Mutating a nanobody against Protein FAM72

The target was Protein FAM72, possibly a single domain of it: MRPHFRSKVVCILNCLHCSSQVCKRGMKAILLADTNIELFSTDAPPFGVQLVYDDYLTRNCQCRIRDVACLGCGNVIGYHVTQPCGPCMDACNNGHFWMFHVTEVNSHERPSGQGKLLLLKS

The starting nanobody, numbered sequentially rather than by an antibody scheme, was: QVQLVESGGGLVQAEGSLRLSCLVSGDTFDYASIGWYRQAPGKQREFVARINSSDSTNYADSVRGRFTISKDNSKKTLYLQMGSLQPEDTAVYYCRLLGIGLYWGQGTQVTVSS

In silico complex, binder last:
Amino acid sequence: MRPHFRSKVVCILNCLHCSSQVCKRGMKAILLADTNIELFSTDAPPFGVQLVYDDYLTRNCQCRIRDVACLGCGNVIGYHVTQPCGPCMDACNNGHFWMFHVTEVNSHERPSGQGKLLLLKS
Amino acid sequence: QVQLVESGGGLVQAEGSLRLSCLVSGDTFDYASIGWYRQAPGKQREFVARINSSDSTNYADSVRGRFTISKDNSKKTLYLQMGSLQPEDTAVYYCRLLGIGLYWGQGTQVTVSS
């Protein structure tokens, strides 16, 4: 399988609920297991969030994830893959294991716009 | 496809109680982070409470001690027990399943009269 490639921008993300900046390097992504699920993803721990609760298994595979909450208001706005399963490790998500739900954030394009569409396994 | 159906809303007097229910169709309930959000007229939607597959819970400060979230995995149902209700709790309450998927229910109206 080959990810769909098209030019896309890198975005600054703000929490929809309180406007706090939660990520400087969000890239739009689509989940392979359900292409109706749209996310922003990033490859390094974002500075404006915290992991909350214990990790748990995903419904689509044997990955473990944790909920990601906005530091400004505490609303859960995404998730982090804490332990990818074998198939997801092989796919590696291009190093992107931090996800924000598109309906929980507002996005603004960064000037350098050098991103690729990602197809996420988990 | 996952569907979330809320029930249990209605009109209640201040200091009263209500229990909301959210029935989840499909096979994702046991592996989800799931919770309640609410939206009062003229306000943005806000977090109320959450429970994950390991029964770990979190509450908004405005409801801590008054509301209790729980679930019944055999019935695939999420509950919100609301006590000591005040007019400020008046809102449409939404069930939400989170994790790698994104699903909202239609909402159920809760109205607290003084």

All structures and binding outcomes here are computational predictions, and none was measured.

Y31L/G99E/L102H was predicted to be harmful. In the starting nanobody, Y31 in CDR1 lay against target L57 and R59, while in CDR3 the G99 backbone hydrogen-bonded to target H101 and L102 rested on that same histidine. The mutant had no reliable binding pose, so the loss of an aromatic ring, of glycine's flexibility and of a nonpolar contact could not be weighed separately. The starting design remained the parent sequence.

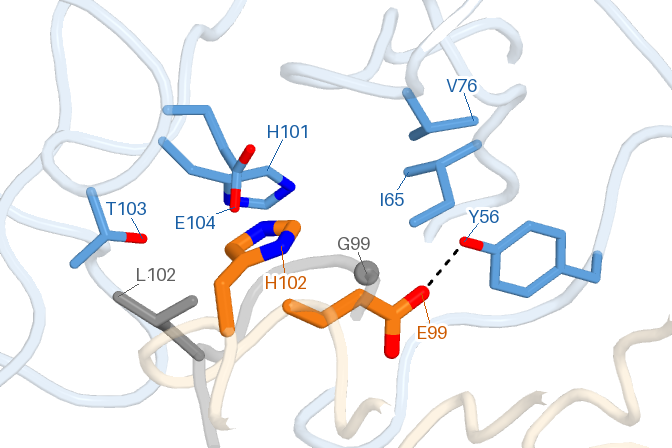
G99E and L102H near target V76, H101 and E104, with old side chains in gray, new ones in orange and the target in blue. Throughout, dashed lines are the polar contacts of just the one model drawn; the text goes by what most predictions agree on, which may be fewer bonds.

The prediction for T28D/S33T/N58D was also harmful. T28 and S33 in CDR1 had touched target R59 and Y56 respectively, and N58 in CDR2 had touched target Y53. An aspartate near an arginine looks attractive, but the model could not place this design confidently, and no salt bridge could be established.

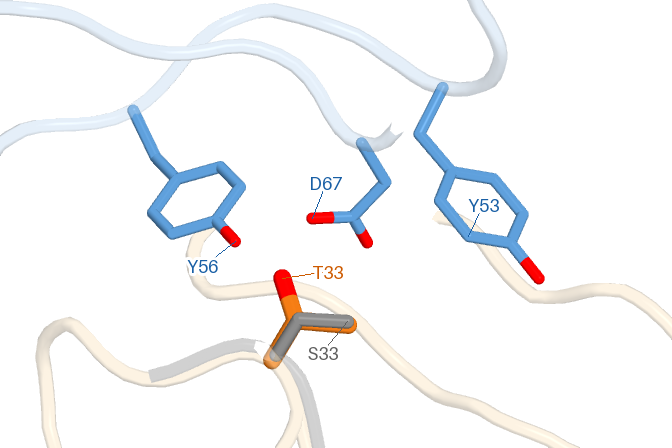
S33T, overlaid on the parent pose, with target Y53, Y56 and D67.

L98I alone was predicted to be harmful. L98 in CDR3 had packed against target V76, and the mutant lacked a dependable pose. Isoleucine is just as large and similarly greasy, which suggests that hydrophobicity alone was not enough here.

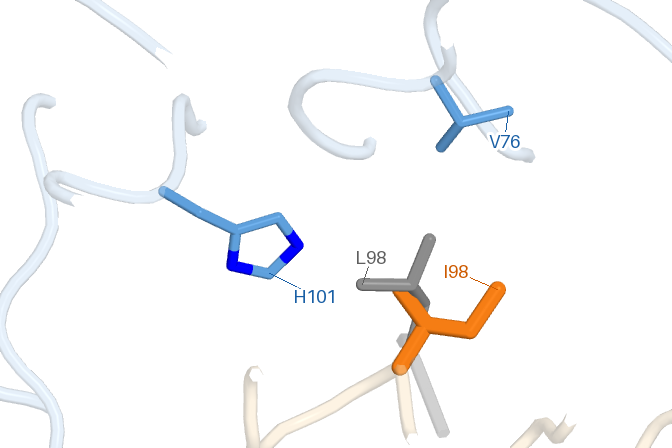
L98I beside target V76 and H101.

N58D on its own came out as harmful in the prediction. It put a negatively charged carboxylate where a neutral amide had lain against target Y53. The charge may have been poorly accommodated in this parent sequence, though the placement was too uncertain to tell.

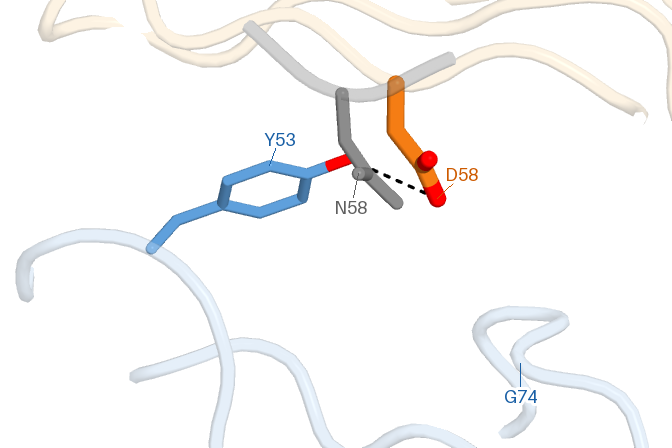
N58D near target Y53 and G74.

With L98P, the predicted effect was again harmful, and no convincing complex emerged. Proline shortens the side chain that had reached target V76, removes a backbone NH and constrains the loop, any of which could have disturbed CDR3.

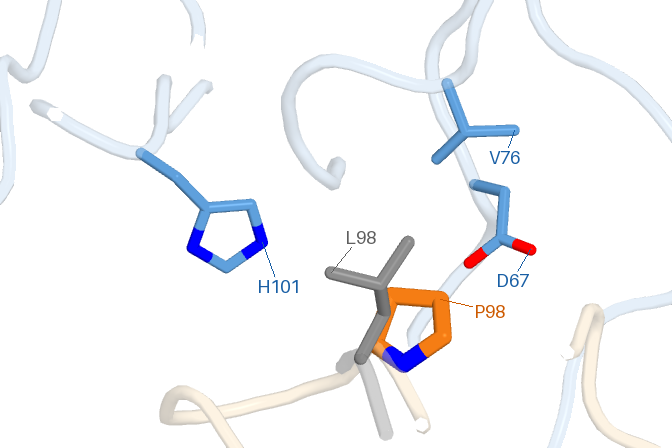
L98P with target D67, V76 and H101.

R50K/N58D/L102V was predicted to be harmful. R50 in CDR2 had both stacked against and hydrogen-bonded to target Y53, and lysine keeps the charge but lacks arginine's flat guanidinium group. The design also altered N58 beside that tyrosine and shortened L102 at target H101. Its pose was unresolved, and no single mutation could be blamed.

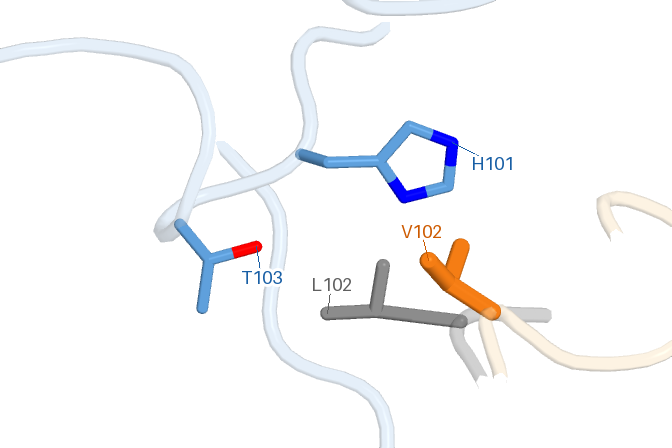
L102V, superimposed on the parent pose, near target H101 and T103.

Y31R was a harmful change according to the model. The tyrosine had covered target L57 and R59, and the mutant found no trustworthy pose. Replacing a ring with a positive charge next to a target arginine plausibly cost packing and added repulsion.

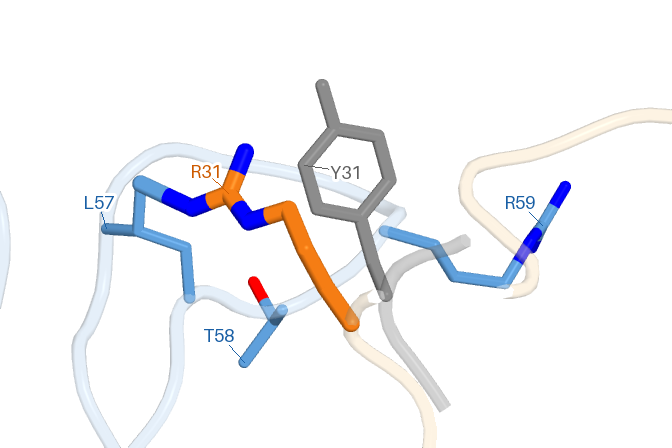
Y31R alongside target L57, T58 and R59.

S56K, in CDR2, was predicted to be harmful too. The serine had only grazed target D54, and lysine might have been expected to pair with that acid. Instead the placement became uncertain, a result the original contact did not explain.

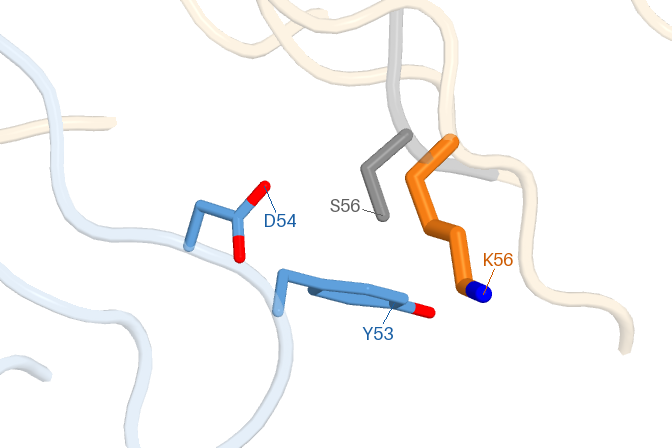
S56K near target Y53 and D54.

For R50V/R96L/I100D, the model gave a harmful outcome. It removed the side chain bonding to target Y53 and the salt bridge from CDR3 R96 to target E104. It also put a charge in place of I100, which had nestled among target L31, T58, N60 and Y79. Each change looked costly, but without a credible pose their shares were unknown.

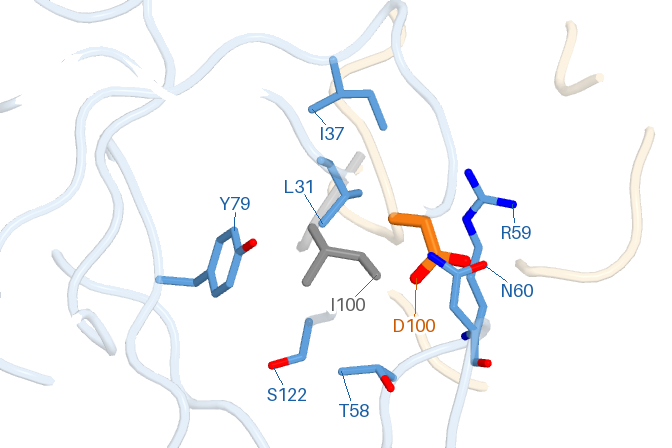
I100D, laid onto the parent pose, among target L31, T58, N60 and Y79.

S33T/N52S was predicted to be harmful. Both S33 and the CDR2 residue N52 had leaned on target Y56. One side chain grew and the other shrank, and the model no longer settled on a pose that could show which mattered.

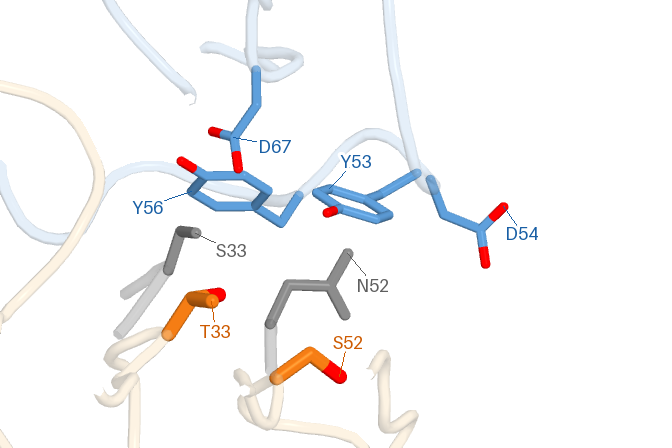
S33T and N52S around target Y53, Y56 and D67.

S33V/L98I/L102I likewise had a harmful predicted effect. It placed beta-branched nonpolar residues at positions that had met target Y56, V76 and H101, and yielded no reliable complex. L98I had already been unfavorable alone, so little could be learned about the other two.

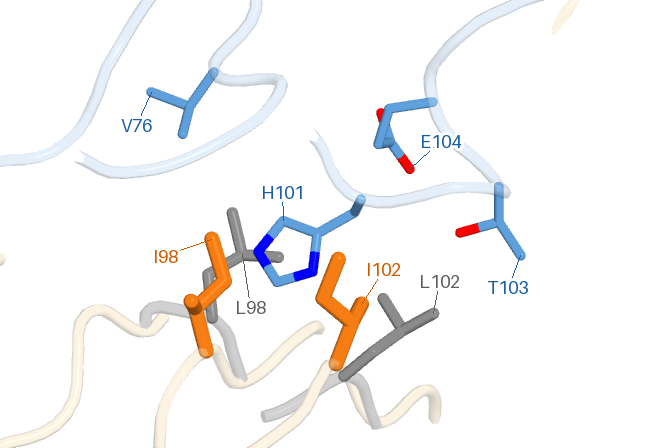
L102I and L98I, overlaid on the parent pose, near target V76 and H101.

N52S/S56K/N58D was predicted to be harmful, leaving the starting design as the parent sequence. These CDR2 positions had faced target Y56, D54 and Y53, and the new placement was doubtful. Both S56K and N58D had been unfavorable singly, so this was no verdict on N52S.

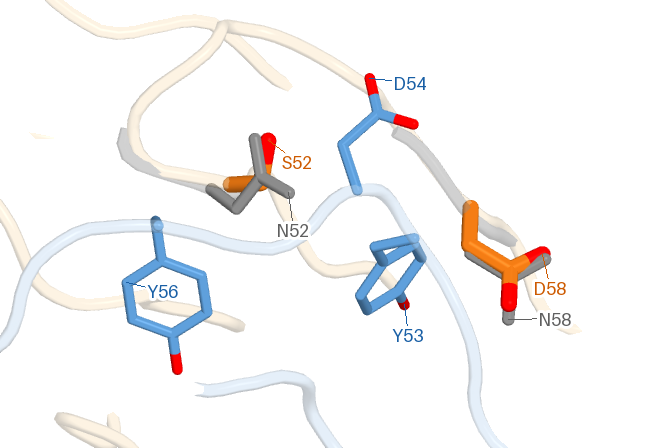
N52S and N58D, superimposed on the parent pose, with target Y53, D54 and Y56.

S56D/L98T/G101A was predicted to be helpful and became the parent sequence. T98 kept leucine's contact with target V76 and added a hydrogen bond to target D67, suggesting that this partly polar site suited a hydroxyl. A101 in CDR3 only brushed target I37 and H101, as glycine had. D56 sat close to the like-charged target D54, hardly an obvious benefit. T98 offered the clearest explanation, but the mutations were not separated.

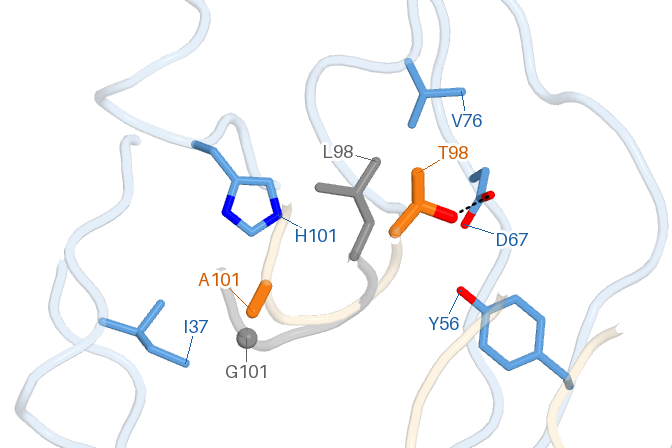
L98T and G101A near target I37, D67, V76 and H101.

Added to this new parent sequence, N52S was helpful in the prediction and was kept. Serine packed against target Y56 just as asparagine had, so the contacts did not explain the gain. The mutation had previously appeared only in unfavorable combinations, which shows how little a group's result may say about one member.

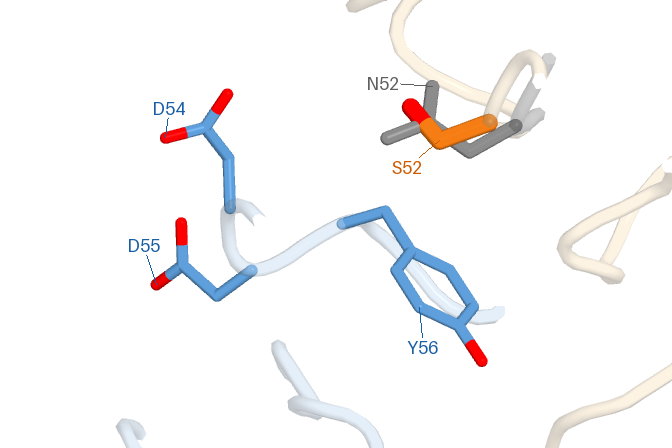
N52S beside target D54, D55 and Y56.

S33L/N58D was predicted to be helpful and was carried forward. Where S33 had touched target Y56, the larger leucine packed against target Y53, D67 and V76, and D58 now hydrogen-bonded to target Y53. The whole pose shifted: nanobody D27 gained a salt bridge to target R59, and framework Y37 a hydrogen bond to target N75. In exchange, nanobody F47 left target Y53, S52 left target Y56, and S53 lost its bond to the target L57 backbone. N58D had been harmful in the starting design, so its effect may have depended on context, or leucine may have outweighed it.

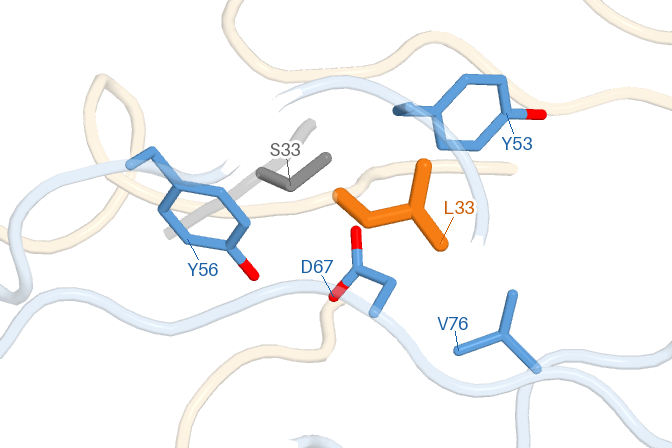
S33L among target Y53, Y56, D67 and V76.

L33T/L102V was predicted to be very harmful. T33 hydrogen-bonded to target D67 but gave up leucine's broad packing. L102 had by now been touching both target H101 and E104, whereas valine reached only the histidine. The backbone bond from nanobody I100 to target Y79 also disappeared. The new hydrogen bond apparently could not compensate for these losses.

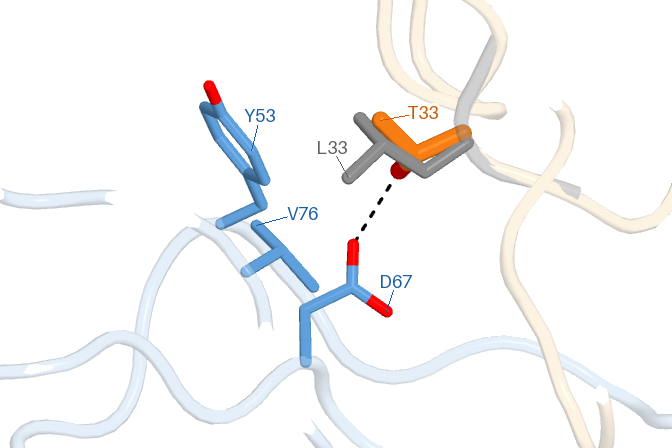
L33T with target Y53, D67 and V76.

T28E/L102V also did large predicted harm. T28 had no consistent target contact in this parent sequence, and glutamate merely skimmed target R59 and N60. V102 again fell short of target E104. That repeated loss cast suspicion on L102V, although it was never tested alone.

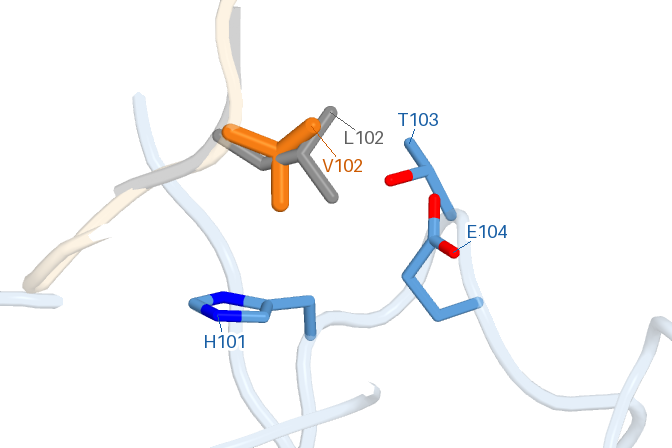
L102V near target H101, T103 and E104.

The single mutation T98I was predicted to be strongly harmful. In the current pose, T98 hydrogen-bonded to target H101, and with isoleucine the model lost its confident placement. Both residues are beta-branched, so the likely cause was replacing the hydroxyl with a bulkier nonpolar group, consistent with isoleucine's earlier poor showing here.

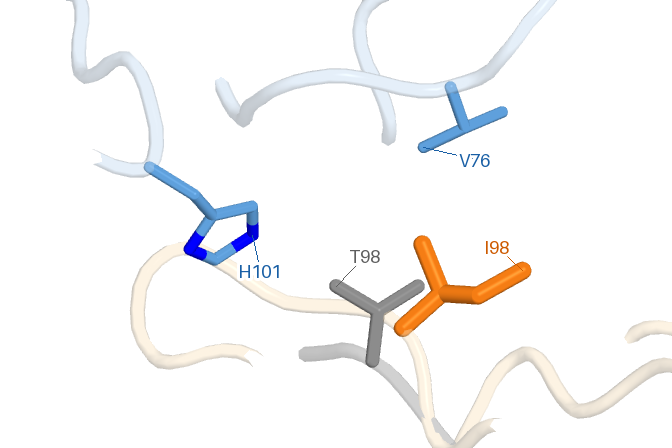
T98I, laid onto the parent pose, beside target V76 and H101.

A32Y/L102T came out as very harmful in the model. A32 in CDR1 had lightly touched target Y56, while tyrosine made no lasting contact. T102 still met target H101 and E104. New hydrogen bonds joined the nanobody D27 backbone to target R59 and nanobody W104 to target E104, but D58 lost its bond to target Y53. These exchanges did not clearly account for so large a drop, and the parent sequence was retained.

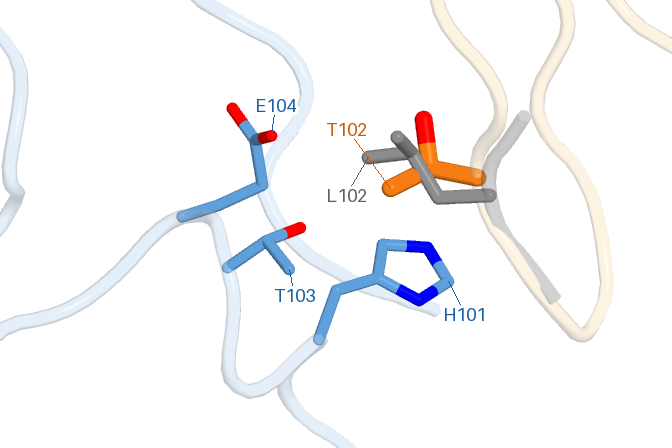
L102T with target H101, T103 and E104.

The best design overall carried S33L/N52S/S56D/N58D/L98T/G101A. It had a confidently modelled interface and was predicted to bind far better than the start: QVQLVESGGGLVQAEGSLRLSCLVSGDTFDYALIGWYRQAPGKQREFVARISSSDDTDYADSVRGRFTISKDNSKKTLYLQMGSLQPEDTAVYYCRLTGIALYWGQGTQVTVSS

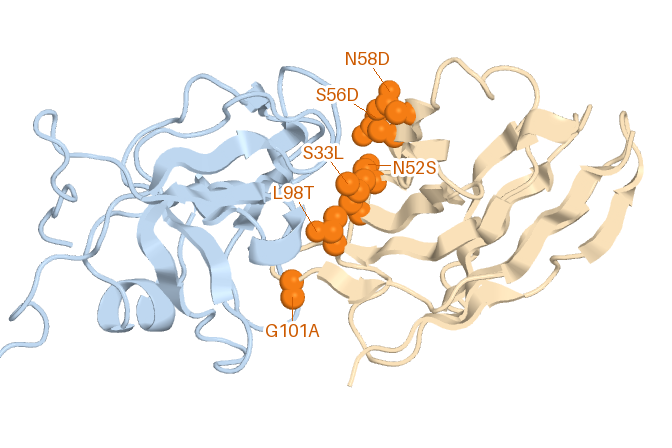
The final complex, with the target in pale blue, the nanobody in pale orange and the mutated side chains as orange spheres.

The predictions favored a nanobody that surrounded target Y53, using leucine at 33 for nonpolar packing, R50 and D58 for hydrogen bonds, and S52 and D56 for further contact. Target R59 was met by aromatic Y31 and acidic D27, and target N75 by the hydrogen-bonding framework Y37. In CDR3, the favored arrangement had R96 paired with target E104, a small hydroxyl side chain at 98 and the G99 backbone bonding to target H101, and hydrophobic I100 against target L31, T58, N60, I65 and Y79. Small A101 lay on target I37, and L102 spanned target H101 and E104.

The clearest things to avoid, by these predictions, were isoleucine or proline at nanobody position 98, arginine at 31 and lysine at 56. Shrinking L33 or replacing L102, R50, R96 or I100 was also disfavored, though only in combinations. Simple charge matching was an unreliable guide, and added hydrogen bonds did not guarantee a better prediction.